Optimizing an antibody Fv against a Chloroflexota nucleotidyltransferase

The target was a nucleotidyltransferase from a Chloroflexota bacterium, possibly a single domain of it: MTRLHTDHPLVQVETDLDGVPTLLRLNGVTHGEVGICNRWLVDDDWWREPVARHYYKLVTRDGLLCTVYLDEIRGTWHLERIFD
The binder was an antibody Fv, a heavy-chain and a light-chain variable domain, which began as: VH: QVQLQQSDAELVKPGASVKISCKASGYSFSRNAMHWVKQKPEQGLEWIGYIYISSGKEKYNEKFKGKATLTADKSSSTAYMQLNSLTSEDSAVYFCKMNPHDYWGQGTTLTVSS VL: DIVMTQSQKFMSTSLGNRVSVTCKASQNVEDGFAWFQQKPGQSPKTLIYSAYFQNSGVPDRFTGSGSGTDFTLTINNVQSEDLAEYFCQQIYELPFTFGGGTKLEIK

This is the structural model for those sequences.
């Protein structure tokens, strides 16, 4: 079965017309002018649930470095990790 | 500005098949799941299934397996739902919906009448 | 399948009031939950996704709360354009199921 996982909290992400992140809102803080460090796709259903995710490693102007992903089935954005 | 344009209303006889289309414009079609939803006035909304465009993978609500077949044509940015062996119970408005931007088609009314 | 229950089918209110539309899931759906508005003759529109995030362009007077099994859509300062049907959906696990809907009438 396909299920959400709460260890990757939901976040708000704004995108350009091509779906590329331009702004991240995390814990009430807006992080504009994001830079894309890397991106990759995961499309896997061997784990008993379909996974279709588009991952982005982002850096913000204020120095936040993190990985977020779009769950392309549900249309939700998630924070995978913050780098320190 | 993204738009999902569905095909026109259909009036068909029992036992027929129909193919409802949903054309996307102003958006990258291949990176999305296209969802389909059935709406009847007294029975509310039912999720039919989705097709994930880039892989062609489909998932169906068990209630609609054998009734609905989902396909997509990337070159025309169009998704399709075929409904088979129509009965009066299939009379409804059918919507396509695309995430993450919450785009809904305008709906296609299907009337199955003898 | 997860059953989503909206116990009130109809609600009636006056302009400026606060109303609450409730939805109960038959099992824990965490934050995998959304609220939709459908005005007469129109397609549904997402009001709230992930239980409490307002969708783009949704007025601040619409708020979502709850998690797990009990969810509430609150409409503050009800306006005439809020005449609609409101329904919930869980997006926690397939098949994604909807509540039966709550029709809001405005006197």
């Amino acid at each position: 079965m396909t299920r959400l996982h709460t260890d990757h909290p939901l976040v708000q992400v704004e995108t350009d017309l091509d779906g590329v992140p331009t702004l991240l809102r995390l814990n009430g803080v807006t992080h504009g002018e994001v830079g894309i460090c890397n991106r990759w796709l995961v499309d896997d259903d061997w784990w008993r649930e379909p996974v279709a995710r588009h991952y982005y490693k982002l850096v913000t102007r204020d120095g936040l470095l993190c990985t977020v992903y779009l769950d392309e089935i549900r249309g939700t954005w998630h924070l995978e990790r913050i780098f320190d | 500005q993204v738009q999902l344009q569905q095909s026109d209303a259909e009036l068909v006889k029992p036992g027929a098949s129909v193919k409802i289309s949903c054309k996307a414009s102003g958006y990258s079609f291949s990176r999305n799941a296209m969802h389909w939803v059935k709406q009847k006035p007294e029975q509310g909304l039912e999720w039919i299934g989705y097709i994930y465009i880039s892989s062609g993978k489909e998932k169906y609500n068990e209630k609609f397996k054998g009734k609905a077949t989902l396909t997509a044509d990337k070159s025309s940015s169009t998704a399709y739902m075929q409904l088979n062996s129509l009965t009066s119970e299939d009379s409804a408005v059918y919507f396509c919906k695309m995430n993450p931007h919450d785009y809904w088609g305008q709906g296609t009314t299907l009337t199955v009448s003898s | 399948d997860i059953v989503m229950t909206q116990s009130q089918k109809f609600m009636s209110t006056s302009l400026g009031n606060r109303v609450s539309v409730t939805c109960k899931a038959s099992q824990n759906v965490e934050d995998g939950f959304a609220w939709f508005q459908q005005k007469p003759g129109q397609s549904p529109k997402t009001l709230i996704y992930s239980a409490y995030f307002q969708n783009s362009g949704v007025p601040d007077r619409f708020t979502g709360s709850g998690s797990g099994t009990d969810f509430t859509l609150t409409i503050n300062n009800v306006q005439s354009e809020d005449l609609a049907e409101y329904f919930c959906q869980q997006i926690y696990e397939l098949p994604f199921t909807f509540g039966g809907g709550t029709k809001l009438e405005i006197k």

Every structure and every binding outcome described here was computed; none was measured in an assay. Residues are numbered sequentially along each chain, so antibody numbers may differ from the usual schemes.

The site was a mixed surface of strands and loops. Target Leu10, Val11, Leu41, Leu70 and Ile73 gave it greasy patches, target Asp43, Asp45 and Glu72 gave it negative charge, and target Arg74 added a positive one. In the starting model the heavy chain covered the Ile73 strand edge. Heavy-chain His35 and Asn99 hydrogen-bonded to the backbone of Ile73, heavy-chain Tyr52 bonded to Glu72, and heavy-chain Lys57 formed salt bridges with Asp43 and Asp45. The light chain sat over Leu10 and its neighbors, and reached Arg74 through its third CDR loop.

The first mutant carried heavy-chain p.Arg31Tyr, in CDR-H1, and was predicted to bind about as well as the template, which stayed as it was. Arg31 had only grazed target His54 and Glu72, whereas Tyr31 lay against target Leu41. The new aromatic contact probably replaced little and added little.

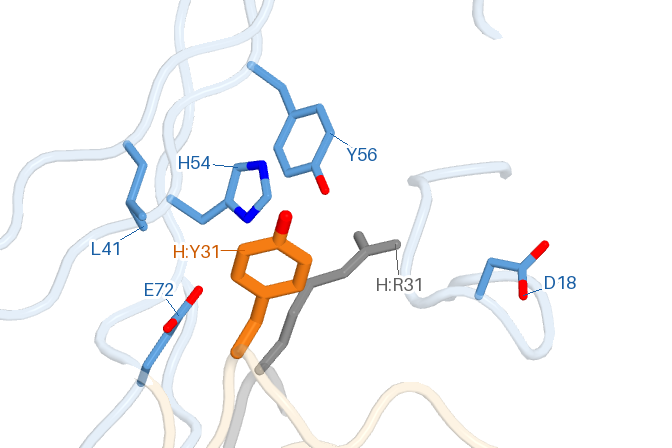
Close-up of heavy-chain p.Arg31Tyr with target Asp18, Leu41, His54, Tyr56 and Glu72; the old side chain is gray, the new one orange and the target residues blue. Here and below, any dashes link polar atoms that lie close in one sampled model; some don't hold up in repeat predictions, and the text doesn't count them.

The next mutant had heavy-chain p.Ser54Arg, in CDR-H2, and was predicted to improve binding, so it became the template. Ser54 had made no lasting contact with the target. Arg54 lay along target Leu41 and formed a salt bridge with target Glu72, while the unchanged heavy-chain Arg31 picked up a hydrogen bond to the backbone of target Asp18. A positive side chain facing an acidic residue is the likely reason for the gain.

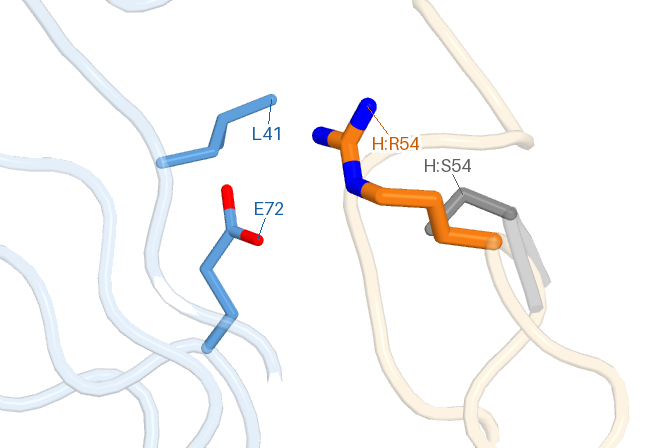
Close-up of heavy-chain p.Ser54Arg with target Leu41 and Glu72.

Light-chain p.Tyr49Phe, a framework substitution, left predicted binding essentially unchanged, and it was not carried forward. Tyr49 had made only a glancing contact with target Gln12, and Phe49 made none that held. With so little contact to begin with, there was probably little to lose.

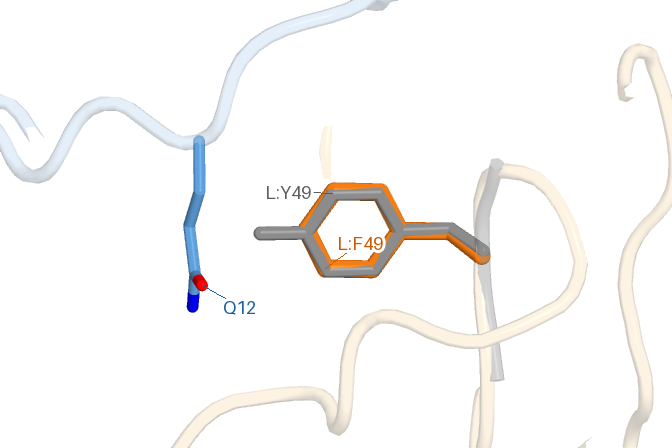
Close-up of light-chain p.Tyr49Phe with target Gln12.

With heavy-chain p.His35Ser, in CDR-H1, the mutant was predicted to impair binding, and the template was kept. The His35 side chain had hydrogen-bonded to the backbone of target Ile73 and rested against that residue; Ser35 did neither. Nearby, heavy-chain Tyr52 lost contacts with target Asp43 and Ile73, and heavy-chain Asn99 lost its contact with Gly75. Serine is probably too short to do histidine's work here.

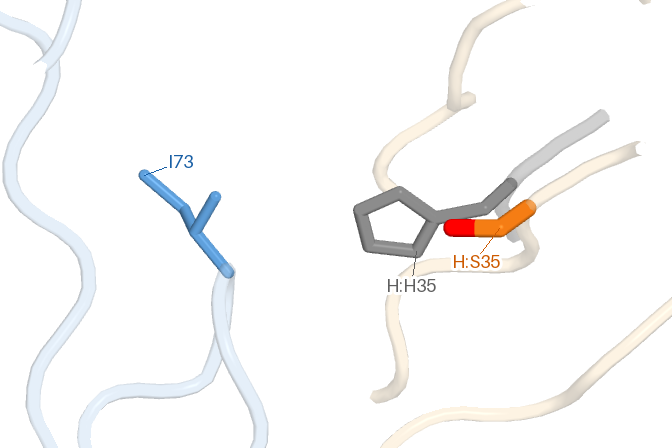
Close-up of heavy-chain p.His35Ser with target Ile73.

A four-part mutant combined heavy-chain p.Lys57Pro and p.Lys59Ser, both in CDR-H2, with light-chain p.Asp31Tyr and p.Tyr49Phe. It was predicted to impair binding and was set aside. Lys57 had bridged target Asp43 and Asp45, but Pro57 could only touch Pro50, and Ser59 lost the contact Lys59 had made with Pro50. Light-chain Tyr31 moved from target Leu10 to Gln12, and the whole binding pose shifted. Losing positive charge opposite two aspartates may well have hurt, but the share of each substitution cannot be separated; p.Tyr49Phe alone had been neutral.

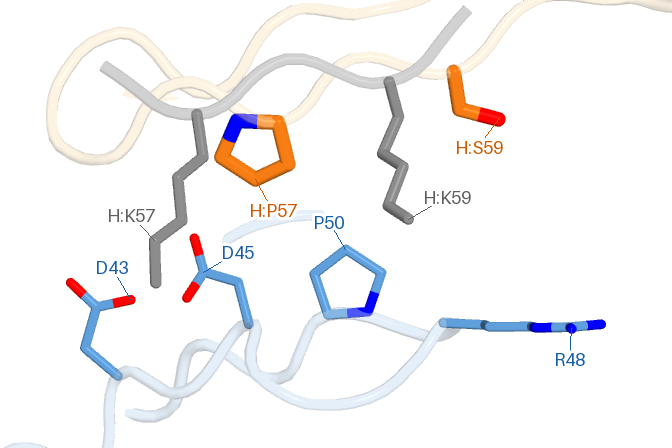
Close-up of heavy-chain p.Lys57Pro and p.Lys59Ser with target Asp43, Asp45, Arg48 and Pro50.

Light-chain p.Tyr49Ser returned to the framework position and made no real difference to predicted binding, so the template did not change. Ser49 gave up the faint contact with target Gln12. Elsewhere light-chain Glu30 gained a contact with target Thr6, while heavy-chain Lys57 lost its salt bridge with Asp45. Like phenylalanine before it, serine suggests that the side chain at this position matters little.

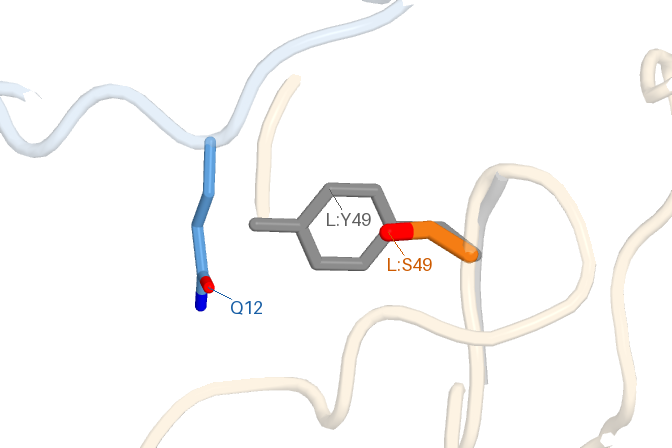
Close-up of light-chain p.Tyr49Ser with target Gln12.

The mutant pairing heavy-chain p.Arg31Asp with p.Tyr52Ser, in CDR-H1 and CDR-H2, was predicted to bind about as well as the template, which remained in place. Arg31 had hydrogen-bonded to the backbone of target Asp18, while Asp31 made only slight contacts. Tyr52 had touched Asp43, Ala52, Glu72 and Ile73 and hydrogen-bonded to Glu72; Ser52 kept none of this. Heavy-chain Arg54 did gain a salt bridge with target Asp43, though Lys57 lost its own. That exchange may have softened the loss, but the contacts do not fully explain so even a result.

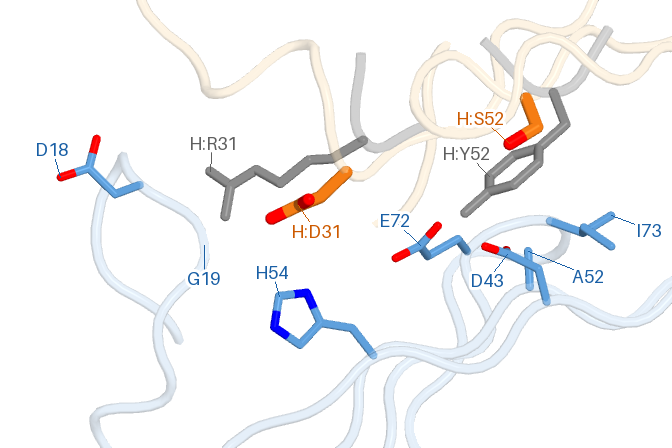
Close-up of heavy-chain p.Arg31Asp and p.Tyr52Ser with target Asp18, Gly19, Asp43, Ala52, His54, Glu72 and Ile73.

Another mutant joined heavy-chain p.Tyr27Asp, p.Lys57Ile and p.His101Leu to light-chain p.Ser50Arg. It was predicted to impair binding severely and was dropped. Light-chain Arg50 did find new partners, touching target Thr76 and His78 and hydrogen-bonding to the backbone of Trp77, but it left Leu10. Ile57 could not form the salt bridges of Lys57 and sat against Pro50 instead, while Asp27 and Leu101 held no steady contact. The pose shifted, and heavy-chain Ala33 lost its backbone pairing with target Glu72. Loss of the lysine charge is a plausible contributor, though four changes made together cannot be ranked.

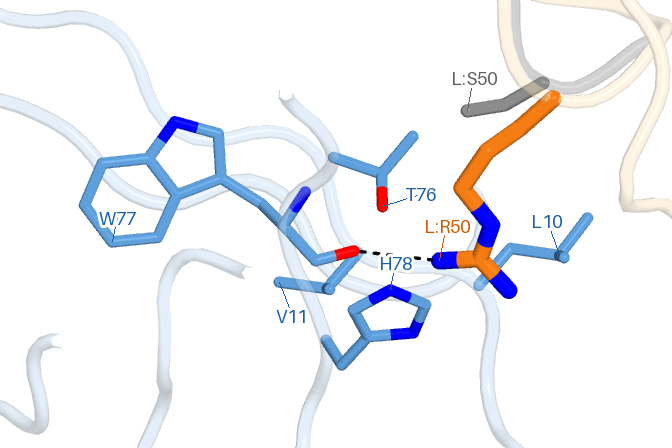
Close-up of light-chain p.Ser50Arg with target Leu10, Val11, Thr76, Trp77 and His78.

Heavy-chain p.Tyr50Arg and p.Pro100Phe, in CDR-H2 and CDR-H3, were tested together and were also predicted to impair binding severely; the template stood. Tyr50 had lain against target Ile73, and Pro100 against Leu70 and Gly75. The mutant gave no bound arrangement reliable enough to describe new contacts. Both substitutions put bulkier side chains into the center of the interface, which may have been hard to fit, but neither can be blamed alone.

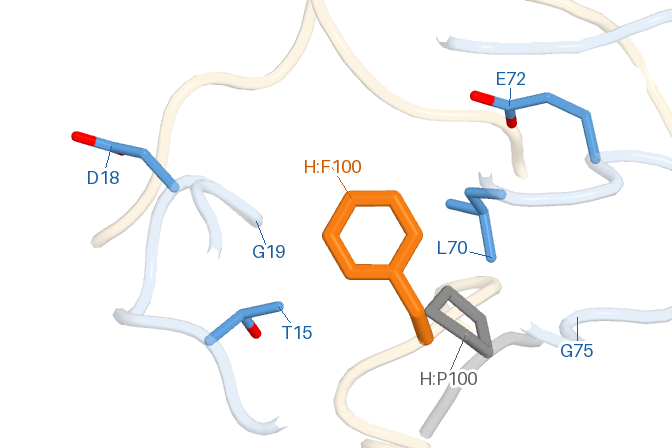
Close-up of heavy-chain p.Pro100Phe with target Thr15, Asp18, Gly19, Leu70, Glu72 and Gly75.

Light-chain p.Gly32Leu, in CDR-L1, was predicted to improve binding and was adopted into the template. Gly32 had only brushed target Leu10, whereas Leu32 lay firmly against it. Light-chain Phe53 lost a contact with Val11 in the process. The added nonpolar surface against a leucine probably outweighed that loss.

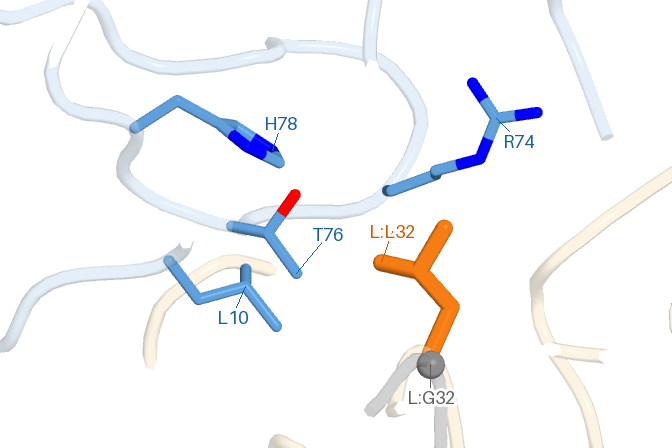
Close-up of light-chain p.Gly32Leu with target Leu10, Arg74, Thr76 and His78.

On this new template, heavy-chain p.Arg31Tyr was tried again, now with p.Tyr52Leu. The pair was predicted to improve binding and was carried forward. Tyr31 gave up Arg31's hydrogen bonds around target Asp18, His54 and Tyr56 for contacts with Leu41 and His54. Leu52 lost the hydrogen bond to Glu72 but still covered Ala52, Glu72 and Ile73. Heavy-chain Ser28 gained a backbone pairing with target Leu17, and Arg54 a salt bridge with Asp43, while Lys57 lost its own. Nonpolar surface near Leu41 and Ile73 may explain the gain, which belongs to the pair: p.Arg31Tyr alone had been neutral in the earlier background.

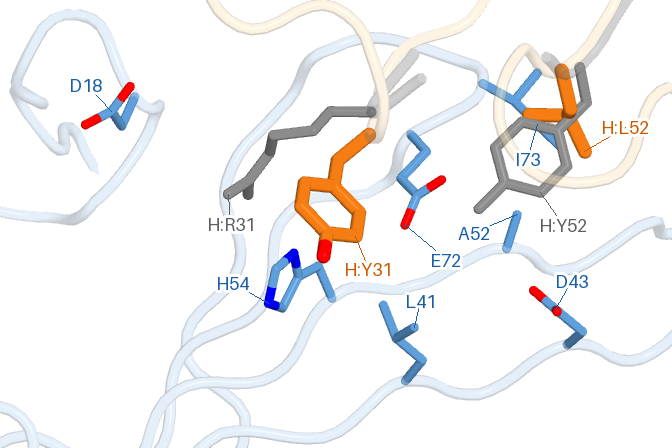
Close-up of heavy-chain p.Arg31Tyr and p.Tyr52Leu with target Asp18, Leu41, Asp43, Ala52, His54, Glu72 and Ile73.

A further mutant combined heavy-chain p.Ser28Asn, p.Asn32Ser and p.Ala33Ser, all in CDR-H1, with p.His101Lys in CDR-H3. It was predicted to improve binding and became the template. Asn28 kept the backbone pairing with target Leu17 and added a hydrogen bond to Asp18. Position 32 touched Glu72 only lightly before and after. The Ser33 side chain hydrogen-bonded to the backbone of Glu72 and Ile73, where Ala33 had relied on its own backbone, and Lys101 gained a hydrogen bond to Thr15. The extra polar contacts probably helped, but their separate contributions are unknown.

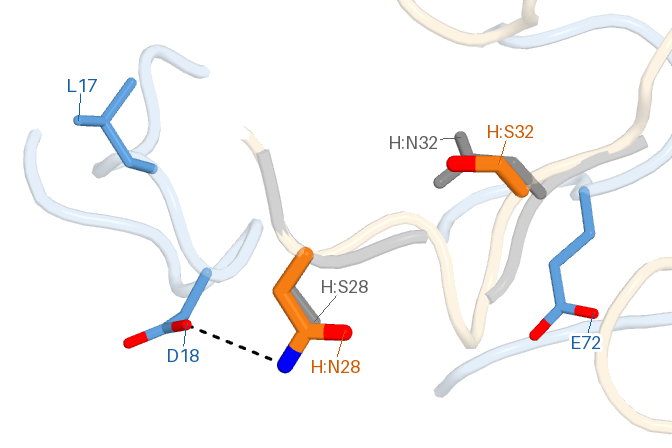
Close-up of heavy-chain p.Ser28Asn and p.Asn32Ser with target Leu17, Asp18 and Glu72.

Light-chain p.Glu93Ser, in CDR-L3, was predicted to leave binding about where it was, and it was not adopted. Glu93 and Ser93 alike made only marginal contact with target Arg74, which fits the flat result.

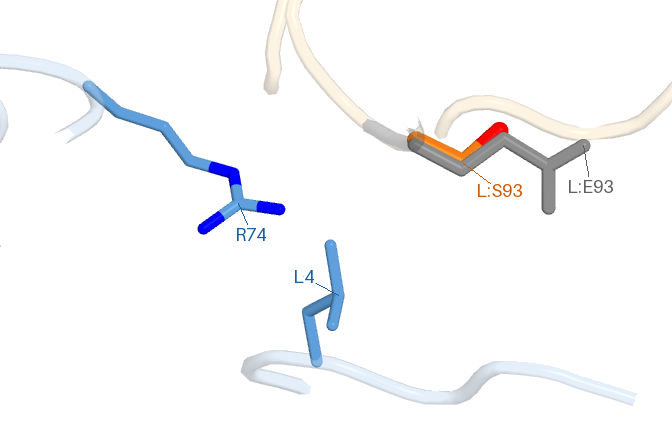
Close-up of light-chain p.Glu93Ser with target Leu4 and Arg74.

Four light-chain substitutions followed together: p.Leu32Lys in CDR-L1, and p.Ile91Leu, p.Leu94Tyr and p.Phe96Met in CDR-L3. The mutant was predicted to impair binding, and the template was retained. Lys32 lost Leu32's contact with target Leu10 and kept only the one with Arg74. Leu91 and Tyr94 preserved the contacts of their predecessors, but Met96 lost Arg74 and barely met Ile73. Charge in place of a greasy side chain, and beside a target arginine, may have contributed, though the set cannot be untangled.

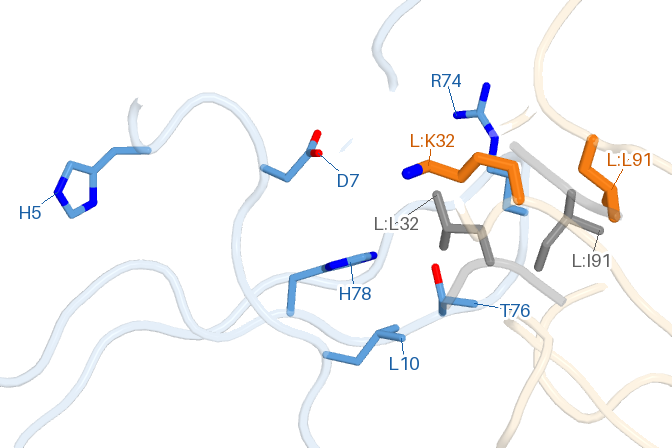
Close-up of light-chain p.Leu32Lys and p.Ile91Leu with target His5, Asp7, Leu10, Arg74, Thr76 and His78.

Light-chain p.Asp31Lys was paired with p.Glu93Ser, and predicted binding again held level, so neither was carried forward. Lys31 touched target Leu10 less than Asp31 had, position 93 stayed marginal, and light-chain Tyr92 gained a contact with His5. These small shifts are consistent with an even result.

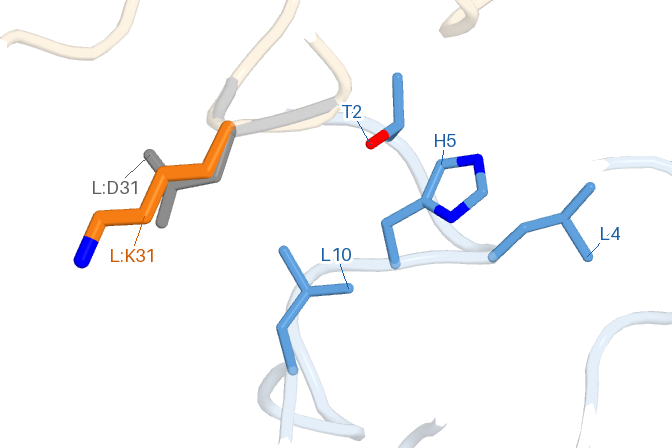
Close-up of light-chain p.Asp31Lys with target Thr2, Leu4, His5 and Leu10.

The best design was therefore the template that had gained heavy-chain Asn28, Ser32, Ser33 and Lys101, on top of heavy-chain Tyr31, Leu52 and Arg54 and light-chain Leu32. It was predicted to bind far better than the starting antibody, with a confidently modelled interface: VH: QVQLQQSDAELVKPGASVKISCKASGYNFSYSSMHWVKQKPEQGLEWIGYILIRSGKEKYNEKFKGKATLTADKSSSTAYMQLNSLTSEDSAVYFCKMNPKDYWGQGTTLTVSS VL: DIVMTQSQKFMSTSLGNRVSVTCKASQNVEDLFAWFQQKPGQSPKTLIYSAYFQNSGVPDRFTGSGSGTDFTLTINNVQSEDLAEYFCQQIYELPFTFGGGTKLEIK

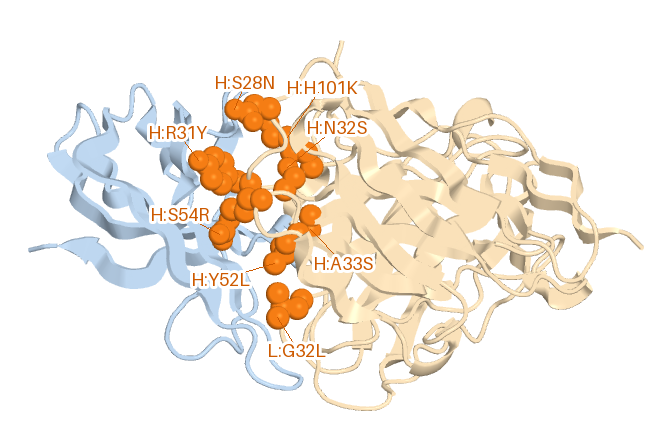
The whole final complex, with the target pale blue, the binder pale orange and the side chains that differ from the start shown as orange spheres.

What the predictions favor is a heavy chain that holds the Glu72 to Gly75 stretch closely and a light chain that covers Leu10. At heavy-chain 35 they favor histidine, whose loss was costly by itself. At heavy-chain 54 they favor arginine, which can answer Glu72 and Asp43. Light-chain 32 wants a nonpolar side chain such as leucine; glycine left Leu10 largely uncovered, and lysine appeared only in a losing set.

Other lessons are less certain because substitutions came together. Tyrosine at heavy-chain 31 with leucine at 52 was favored as a pair, as were the polar changes at 28, 33 and 101 as a group. Lysine at heavy-chain 57 looks worth keeping opposite Asp43 and Asp45, since both mutants without it fared worse. Large replacements at heavy-chain 50 and 100 are best avoided together. Light-chain 49 and 93 appear tolerant and offer little to gain.